An arginine on a loop, next to a phenylalanine, is the landmark of an otherwise largely helical site on a HEAT repeat domain-containing protein from Flavobacterium. The candidates below are variants of a 93-residue minibinder directed at this site. All structures, and all judgments of stronger, weaker or unchanged binding, are computed rather than measured.

Target sequence: MIEVSEKDWEILHKNFRISREELFPIFPYRANFEELKQLLLESKTDSVFNNRFNAILWRFPISMSDNEFMKLLQFFLVENWHHDHESIIRSFQDWFNQDKENIKYLMQAFSSLPEFYKYDEDLKYPYIRKIIYAIGAQPEPYNFDALETISQSEDEEIKALALHQIEKRKQLGRWEAQKHE

Starting binder: GEAEAEAALEEALRRARAAWNAIDDRADENEDEVDEEQDEEDMDELDEFAEAILALAPRVSNREVLLIARSTLNRIRFFPGLKRARREVRRLR

A model of the two together, with the target as the first chain:
């Protein structure tokens, strides 16, 4: 159990752009998988604007493998009480993680949008686009299988996004392979 | 007043999210390209929005507006240029 002083919490918030790497030498805490998960769960009771979920997830120094961190992201992607889903989804798009289970969590997120995104088209469609792009970045054939399912949508914008990703990934083919090698 | 601050914050949030979406779309269309000058310009633009949001939010009490503000600040924190650098470091391990 990690107990962080209020002074040290301020370090995470003082510089909007401070990176985990910059924090490492000056921040006296390191969290493993269970410790970081516990800190994230405790943020549930933070006030709306000063919620620390994002700072904990992306800036708190960690001692865990990339695979463990991606499993943490899978867990919180499908939790509805925080408001940081876009950042999590973007990590699935950017990291080219090879876990075949990623698709399961991304499809769950696609099918069950958090309340925050459901009712405002200016929030909803950019969020859905990001999920579809993250699905496209997943390992073959799981990405194509999921994109084909989404392409059956009666929502023409969602359908178009899925078809675009299918075409993009066919053209890039070696892109994913290059990132692995 | 508070009503004026809330309206200003809502406008800042709309513009910030539009700017972020445009930057994000460009990054997605140019995957694996690194343009440091463009990334710095984009980050400066987003930092200006972040400063405005941080200045206005303490004057606002509307919970839904503050949720959007927190979400927007969180998105700005994941500026695409930083994610590309992070990918490069990971590959080089």
């Amino acid at each position: 159990m990690i107990e962080v002083s209020e002074k040290d919490w301020e370090i995470l918030h003082k510089n909007f752009r401070i990176s985990r790497e910059e924090l490492f030498p000056i921040f006296p805490y390191r969290a493993n998988f269970e410790e970081l998960k516990q800190l994230l769960l405790e943020s549930k009771t933070d006030s709306v604007f000063n919620n620390r979920f994002n700072a904990i997830l992306w800036r708190f120094p960690i001692s865990m493998s990339d695979n463990e961190f991606m499993k943490l992201l899978q867990f919180f992607l499908v939790e509805n009480w925080h408001h940081d889903h876009e950042s999590i989804i973007r990590s699935f798009q950017d990291w080219f993680n090879q876990d075949k289970e990623n698709i399961k969590y991304l499809m769950q997120a696609f099918s069950s949008l958090p309340e925050f995104y459901k009712y405002d088209e200016d929030l909803k469609y950019p969020y859905i686009r990001k999920i579809i792009y993250a699905i496209g970045a997943q390992p073959e054939p799981y990405n194509f299988d999921a994109l084909e399912t989404i392409s059956q949508s009666e929502d023409e914008e969602i359908k178009a996004l899925a078809l675009h990703q299918i075409e993009k990934r066919k053209q890039l083919g070696r892109w994913e392979a290059q990132k692995h090698e | 007043g508070e009503a004026e601050a809330e309206a200003a914050l809502e406008e800042a949030l709309r513009r910030a999210r539009a700017a972020w979406n445009a930057i994000d779309d460009r990054a997605d269309e140019n995957e694996d390209e690194v343009d440091e000058e463009q990334d710095e310009e984009d980050m400066d633009e987003l930092d200006e929005f972040a400063e405005a949001i941080l200045a206005l939010a303490p004057r606002v009490s509307n919970r839904e507006v503050l949720l959007i503000a927190r979400s927007t600040l969180n998105r700005i924190r994941f500026f695409p240029g930083l994610k590309r650098a992070r990918r490069e470091v990971r590959r080089l391990r």

Every substitution is in the binder. Each candidate is compared with its parent sequence, the best design up to that point.

Candidate 1 has glutamate in place of Met43, which contacts target Arg17, and phenylalanine in place of Leu67, which contacts target Val48, His83 and Phe116. Predicted binding after these substitutions is weaker. Phe67 keeps the same partners while Glu43 only grazes the arginine, so either added bulk or lost packing could be responsible.

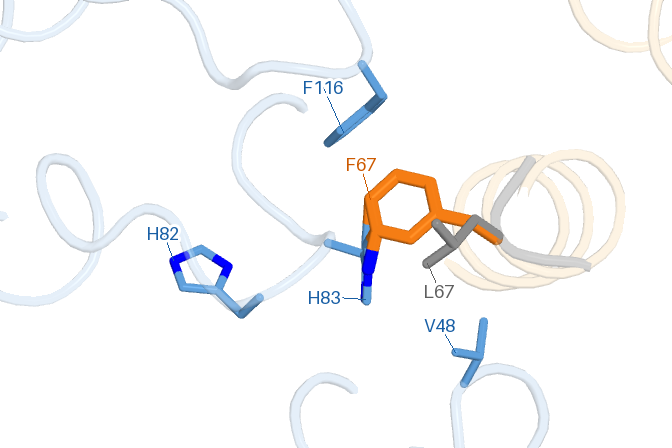
Phenylalanine in place of Leu67 near target Val48, His83 and Phe116, with the old side chain gray, the new one orange and target residues blue. The close-ups each come from a single predicted structure, whose polar contacts are dashed; a bond that most other predictions lack is treated as absent in the text.

Candidate 2 carries glycine in place of Asp32, which brushes target Trp175 and Lys179, and isoleucine in place of Asn74, which contacts target Asn54 and hydrogen-bonds to Asp84. The modelled effect is to reduce binding. The binder shifts, and nonpolar Ile74 cannot keep the hydrogen bond, a plausible cost, although glycine may also loosen its loop.

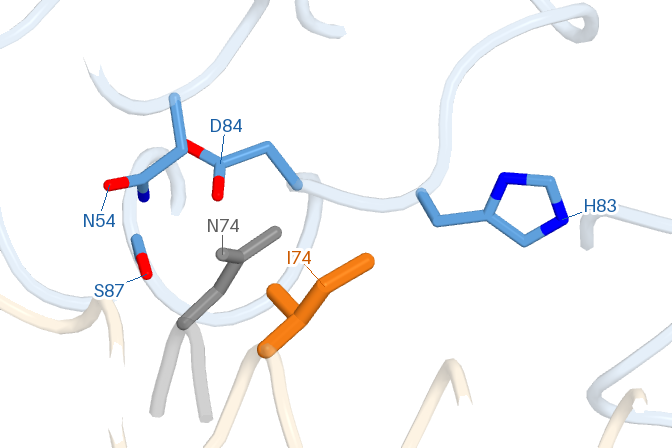
Isoleucine in place of Asn74, near target Asn54, His83 and Asp84.

Candidate 3 puts arginine in place of both Glu64 and Leu92, neither of which steadily touches the target. In this variant, the predicted association is far stronger than in the parent sequence, and both are carried forward. In a shifted pose, Arg64 forms a salt bridge with target Asp120 and a hydrogen bond to the target's Phe116 backbone, while Arg92 just reaches target Asp66. Positive charge probably suits these acidic neighbours, though the two contributions cannot be separated.

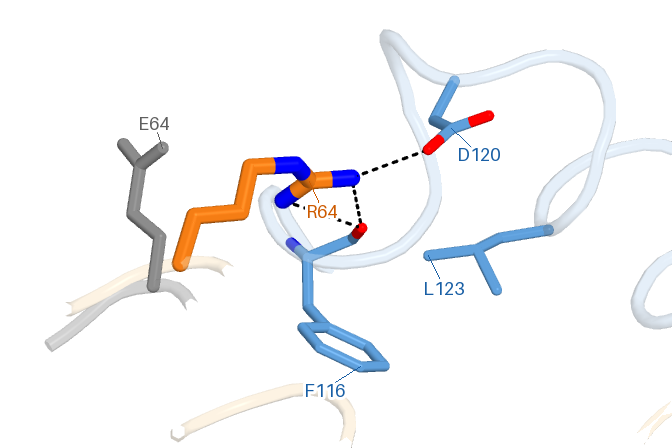
Arginine in place of Glu64, near target Phe116, Asp120 and Leu123.

Candidate 4 has alanine in place of Phe78, which lies against target Trp58, Ser87 and Arg90. It is predicted to be affinity-enhancing and becomes the parent sequence. Ala78 retains only the tryptophan contact, while binder Arg77 gains a backbone hydrogen bond to target Arg59. Removing the ring may let the helix settle more comfortably.

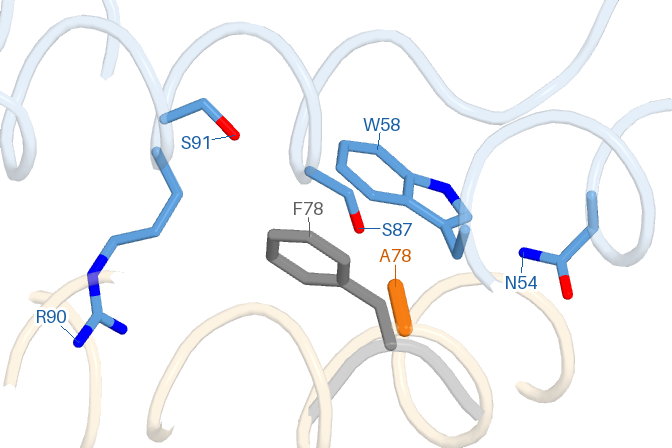
Alanine in place of Phe78, near target Trp58, Ser87 and Arg90.

Candidate 5 carries methionine in place of Ala85, which touches target Trp95. Against the parent sequence, it ranks about equally for predicted binding. Met85 additionally reaches target Ser91, apparently to little benefit. Ties such as this are not carried forward.

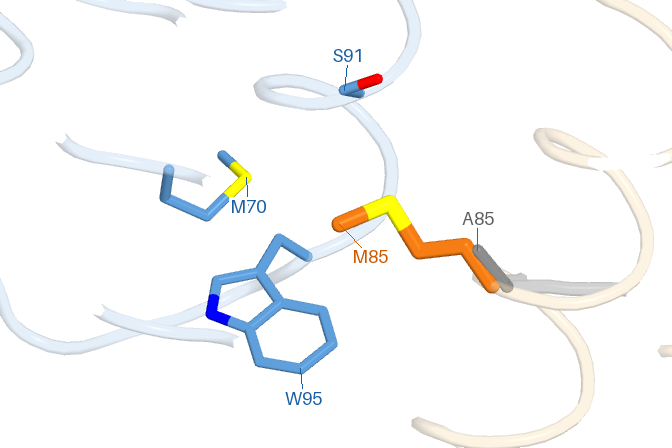
Methionine in place of Ala85, near target Ser91 and Trp95.

Candidate 6 has arginine in place of Asn74, which hydrogen-bonds to target Asn54 and Asp84, and aspartate in place of Arg90, which contacts target Phe96 and the Asp94 backbone. When these enter the parent sequence, computed binding declines sharply. Arg74 trades target Asp84 for His83 and the Val48 backbone, and binder Asp90 has no stable partner. Either loss may contribute.

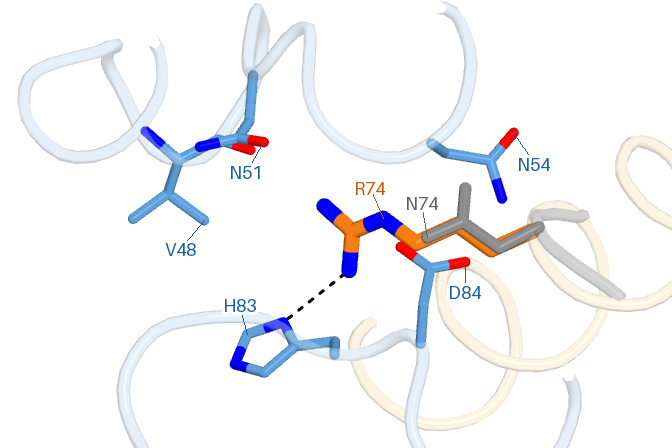
Arginine in place of Asn74, near target Val48, Asn54, His83 and Asp84.

Candidate 7 puts isoleucine in place of Ala78, which touches target Trp58. Expected binding after this substitution is about the same. Ile78 keeps that contact, suggesting room for a moderate aliphatic side chain where phenylalanine fits less well.

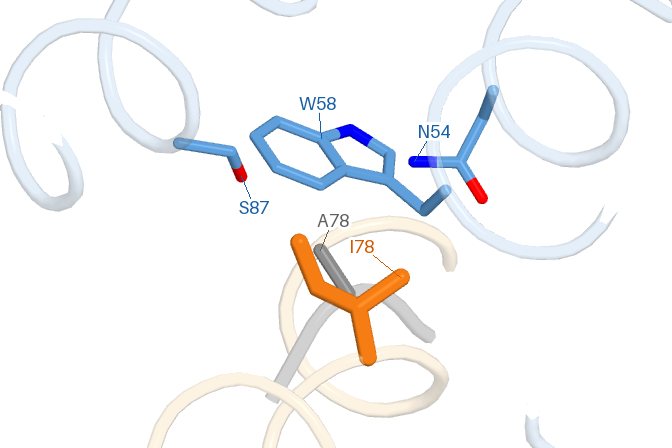
Isoleucine in place of Ala78, near target Asn54, Trp58 and Ser87.

Candidate 8 carries leucine in place of Asp28, which contacts target Tyr133, Gln165 and Lys168, and phenylalanine in place of Ile68, which rests on target Phe116. In essence, the pair reduces predicted binding. Phe68 moves to target Leu123. Leu28 packs more widely but forfeits the glutamine hydrogen bond and lysine salt bridge, possibly a poor exchange in such polar surroundings.

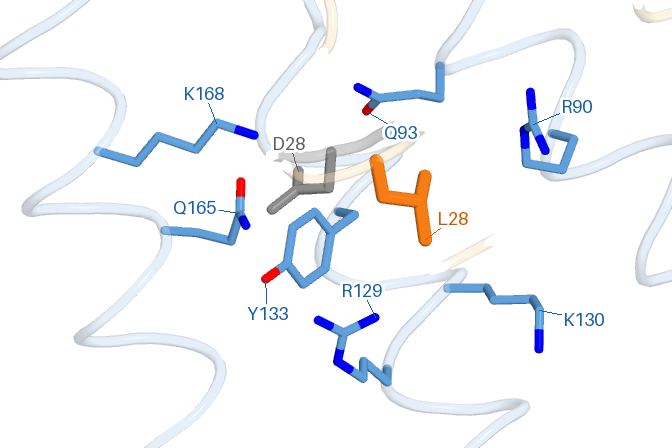
Leucine in place of Asp28, near target Tyr133, Gln165 and Lys168.

Candidate 9 has glutamate in place of Asp25, which pairs with target Arg129 and hydrogen-bonds to Tyr133. The modelled association is about as strong as in the parent sequence. The longer Glu25 only skims the arginine, so the original contacts appear dispensable.

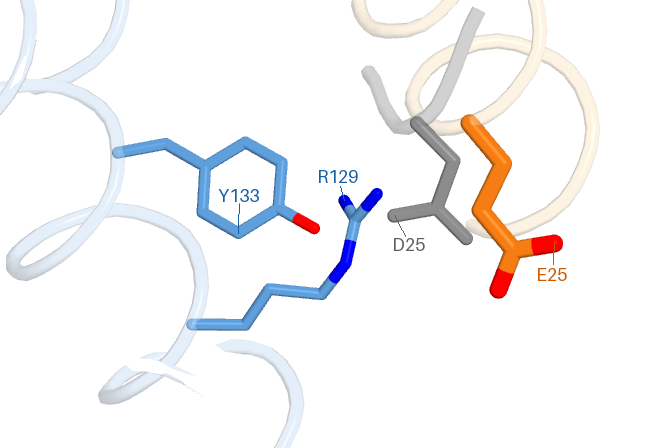
Glutamate in place of Asp25, near target Arg129 and Tyr133.

Candidate 10 puts leucine in place of Asp32, now without a steady partner, and aspartate in place of Ser71, which touches target Phe116. It is classed as roughly preserving predicted affinity. Leu32 makes only glancing contacts. Asp71 hydrogen-bonds to target Tyr117 but approaches target Glu86, and repulsion may cancel the gain.

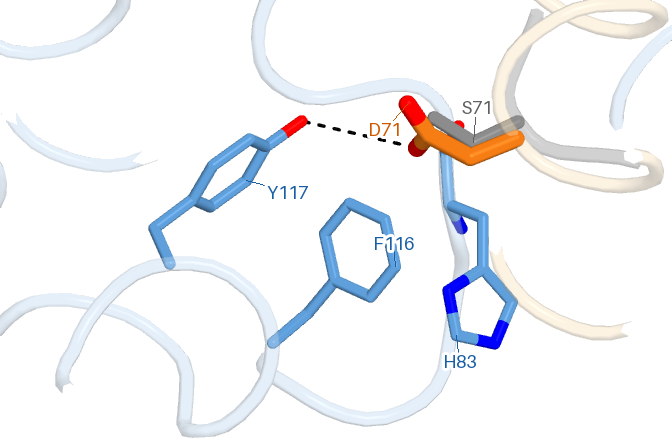
Aspartate in place of Ser71, near target His83, Phe116 and Tyr117.

Candidate 11 has leucine in place of Trp20, which grazes target Glu86 and Lys130, and glutamate in place of Met43, which contacts target Arg17. Compared with the parent sequence, it ranks higher for predicted binding, and both are retained. Leu20 has no lasting target contact, while Glu43 now forms a salt bridge with the arginine. That pairing may help, but Glu43 also appears in the lower-ranked candidate 1, and removing the tryptophan could matter too.

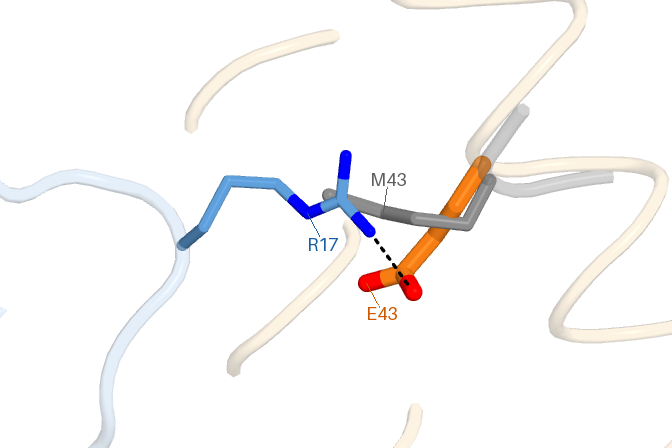
Glutamate in place of Met43, beside target Arg17.

Candidate 12 carries lysine in place of Glu31, a loop residue that forms salt bridges with target Lys168 and Arg169 and lies against target Phe96 and Leu172. With this substitution in the parent sequence, modelled binding declines. Lys31 loses those partners and merely brushes target Trp175, most likely because the basic patch repels it.

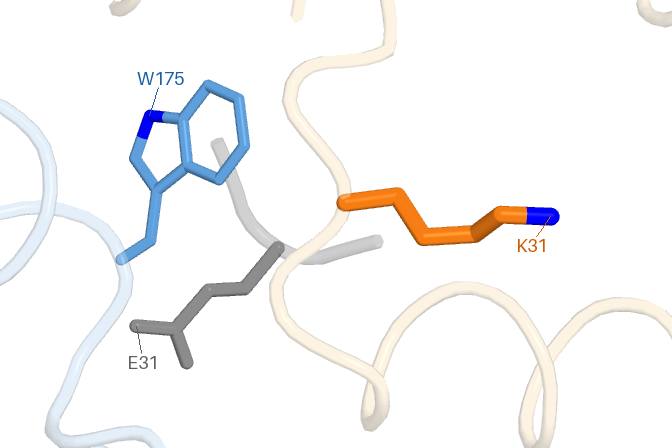
Lysine in place of Glu31 near target Trp175, with the old binder overlaid on the new pose.

Candidate 13 has aspartate in place of Asn21, which hydrogen-bonds to target Lys130, and alanine in place of Leu67, which touches target His83 and Phe116. Predicted binding afterwards is essentially unchanged. Asp21 takes over binder Asp24's salt bridge to the lysine, probably an even trade, and Ala67 still reaches the phenylalanine.

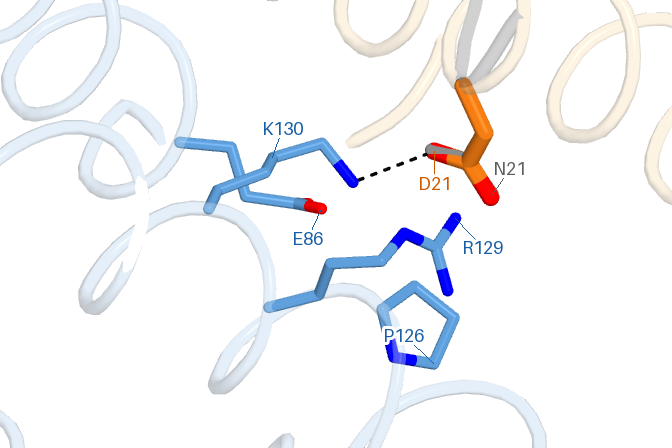
Aspartate in place of Asn21, near target Glu86 and Lys130.

Candidate 14 puts lysine in place of both Arg77, which contacts target Phe16 and Arg59, and Leu82, which sits against target Trp58, Ser87 and Arg90. The computed effect is to weaken binding. Lys77 keeps only the phenylalanine contact, and Lys82 disengages. Lost hydrophobic packing is a likely cause, though neither substitution is tested alone.

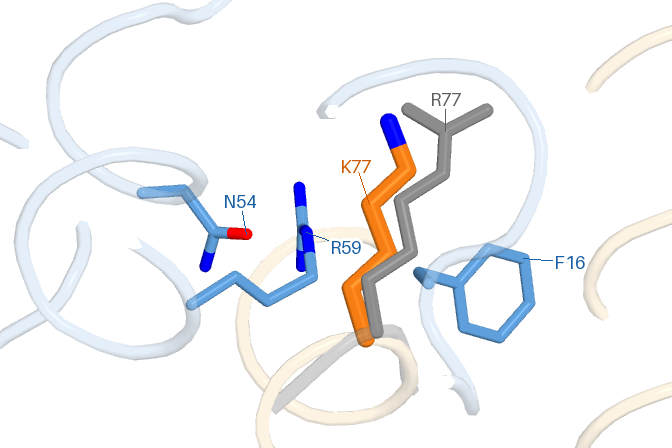
Lysine in place of Arg77, near target Phe16, Asn54 and Arg59.

Candidate 15 has lysine in place of both Glu40, which skims target Arg17, and Arg84, which touches target Ser19. The expected association is about as strong as in the parent sequence. Lys40 has no steady partner, while Lys84 adds a hydrogen bond to the serine and a salt bridge with target Glu21. The contacts do not explain the lack of gain.

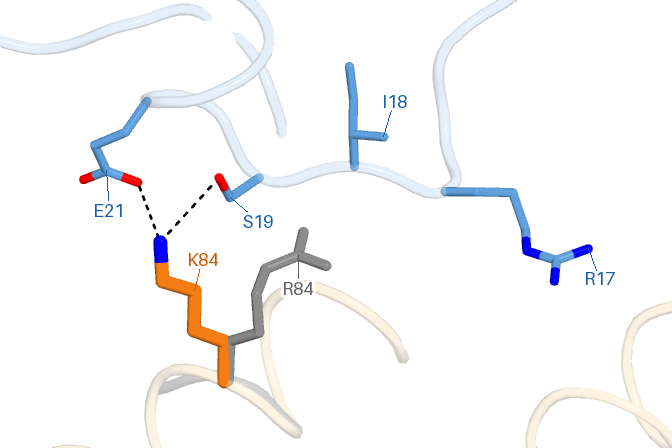
Lysine in place of Arg84, near target Ser19 and Glu21.

Candidate 16 carries asparagine in place of Asp28 and methionine in place of Glu43, residues that form salt bridges with target Lys168 and Arg17, respectively. It is predicted to be broadly affinity-preserving. Both bridges disappear, but Asn28 hydrogen-bonds to target Gln93, Gln165 and Lys168, and Met43 still lies against the arginine, which may compensate.

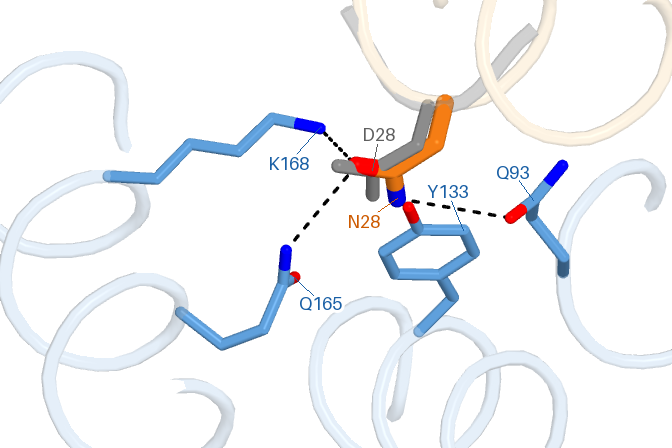
Asparagine in place of Asp28, near target Gln93, Tyr133, Gln165 and Lys168.

Candidate 17 puts glutamate in place of both Asp47, which pairs with target Arg17, and Arg70, which hydrogen-bonds to target Asn51. Set against the parent sequence, it ranks about level for computed binding. Glu47 keeps the salt bridge and Glu70 turns to target Val48 and Phe49, apparently a comparable arrangement.

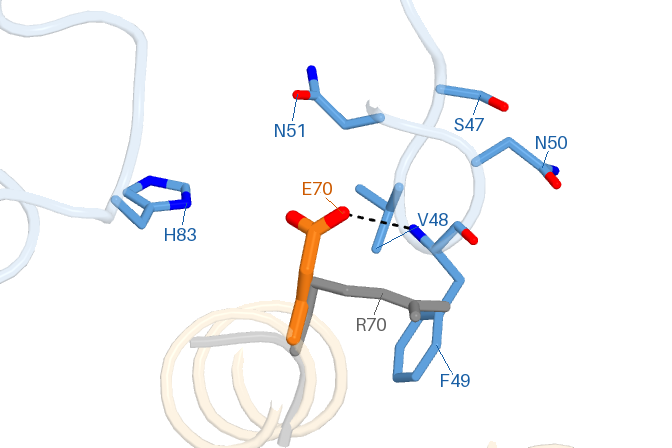
Glutamate in place of Arg70, near target Val48, Phe49 and Asn51.

Candidate 18 has arginine in place of Ala85, which touches target Trp95, and leucine in place of Arg90, which contacts target Trp175 and the Asp94 backbone. When both are introduced, predicted binding holds roughly steady. Arg85 adds a salt bridge with target Asp66, perhaps offsetting the hydrogen bond lost at binder position 90.

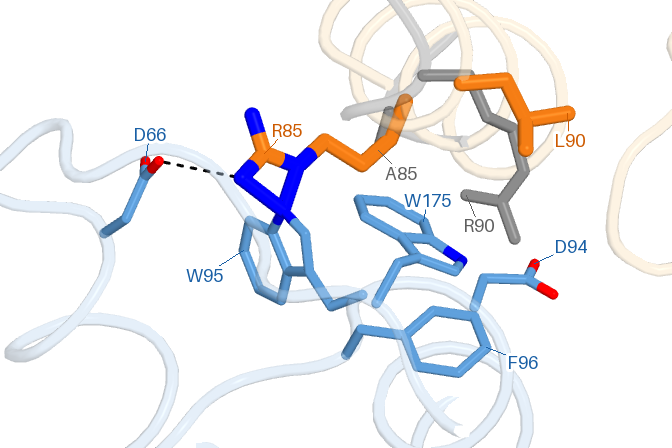
Arginine in place of Ala85 and leucine in place of Arg90, near target Asp66, Asp94, Trp95 and Trp175.

The best design overall is candidate 11, which ranks far above the start for predicted binding. It carries Leu20, Glu43, Arg64, Ala78 and Arg92.

Final sequence: GEAEAEAALEEALRRARAALNAIDDRADENEDEVDEEQDEEDEDELDEFAEAILALAPRVSNRRVLLIARSTLNRIRAFPGLKRARREVRRRR

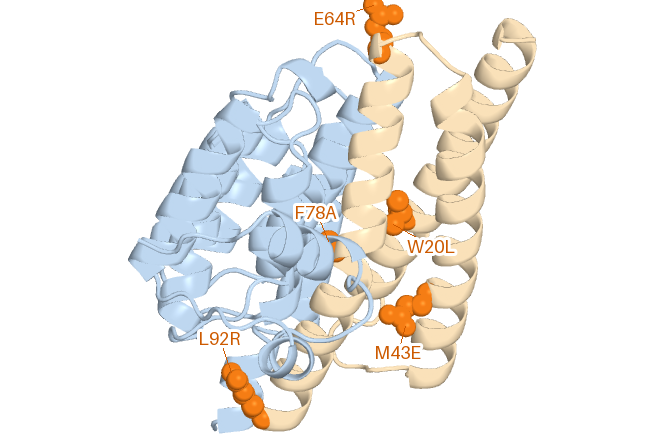
The final complex, with the target pale blue, the binder pale orange and side chains that differ from the start as orange spheres.

The predictions favor a binder that presents acidic or polar side chains to the target's basic patches. The clearest case is binder Glu31, facing target Lys168 and Arg169. Binder position 28 accepts aspartate or asparagine, Asp24 pairs with target Arg90 and Lys130, and either acid at position 47 serves target Arg17, with glutamate or methionine alongside at 43.

Along the binder's third helix, the favored pattern is a compact hydrogen-bonding asparagine at 74, arginine at 77 against target Phe16, and alanine or isoleucine at 78 with leucine at 82 against target Trp58. Support for positions 74, 77 and 82 comes only from paired substitutions. Arginines at binder positions 64 and 92 together give the largest predicted gain, although only Arg92, paired with target Asp66, keeps a steady contact in the final model.

The predictions argue most directly against lysine at binder position 31 and phenylalanine at 78, and more tentatively against isoleucine or arginine at 74, leucine at 28, phenylalanine at 67 or 68, and lysine at 77 or 82. Extra salt bridges from positions 84 and 85 bring no net predicted gain in the combinations tried, so added contacts alone are a poor guide to a better design.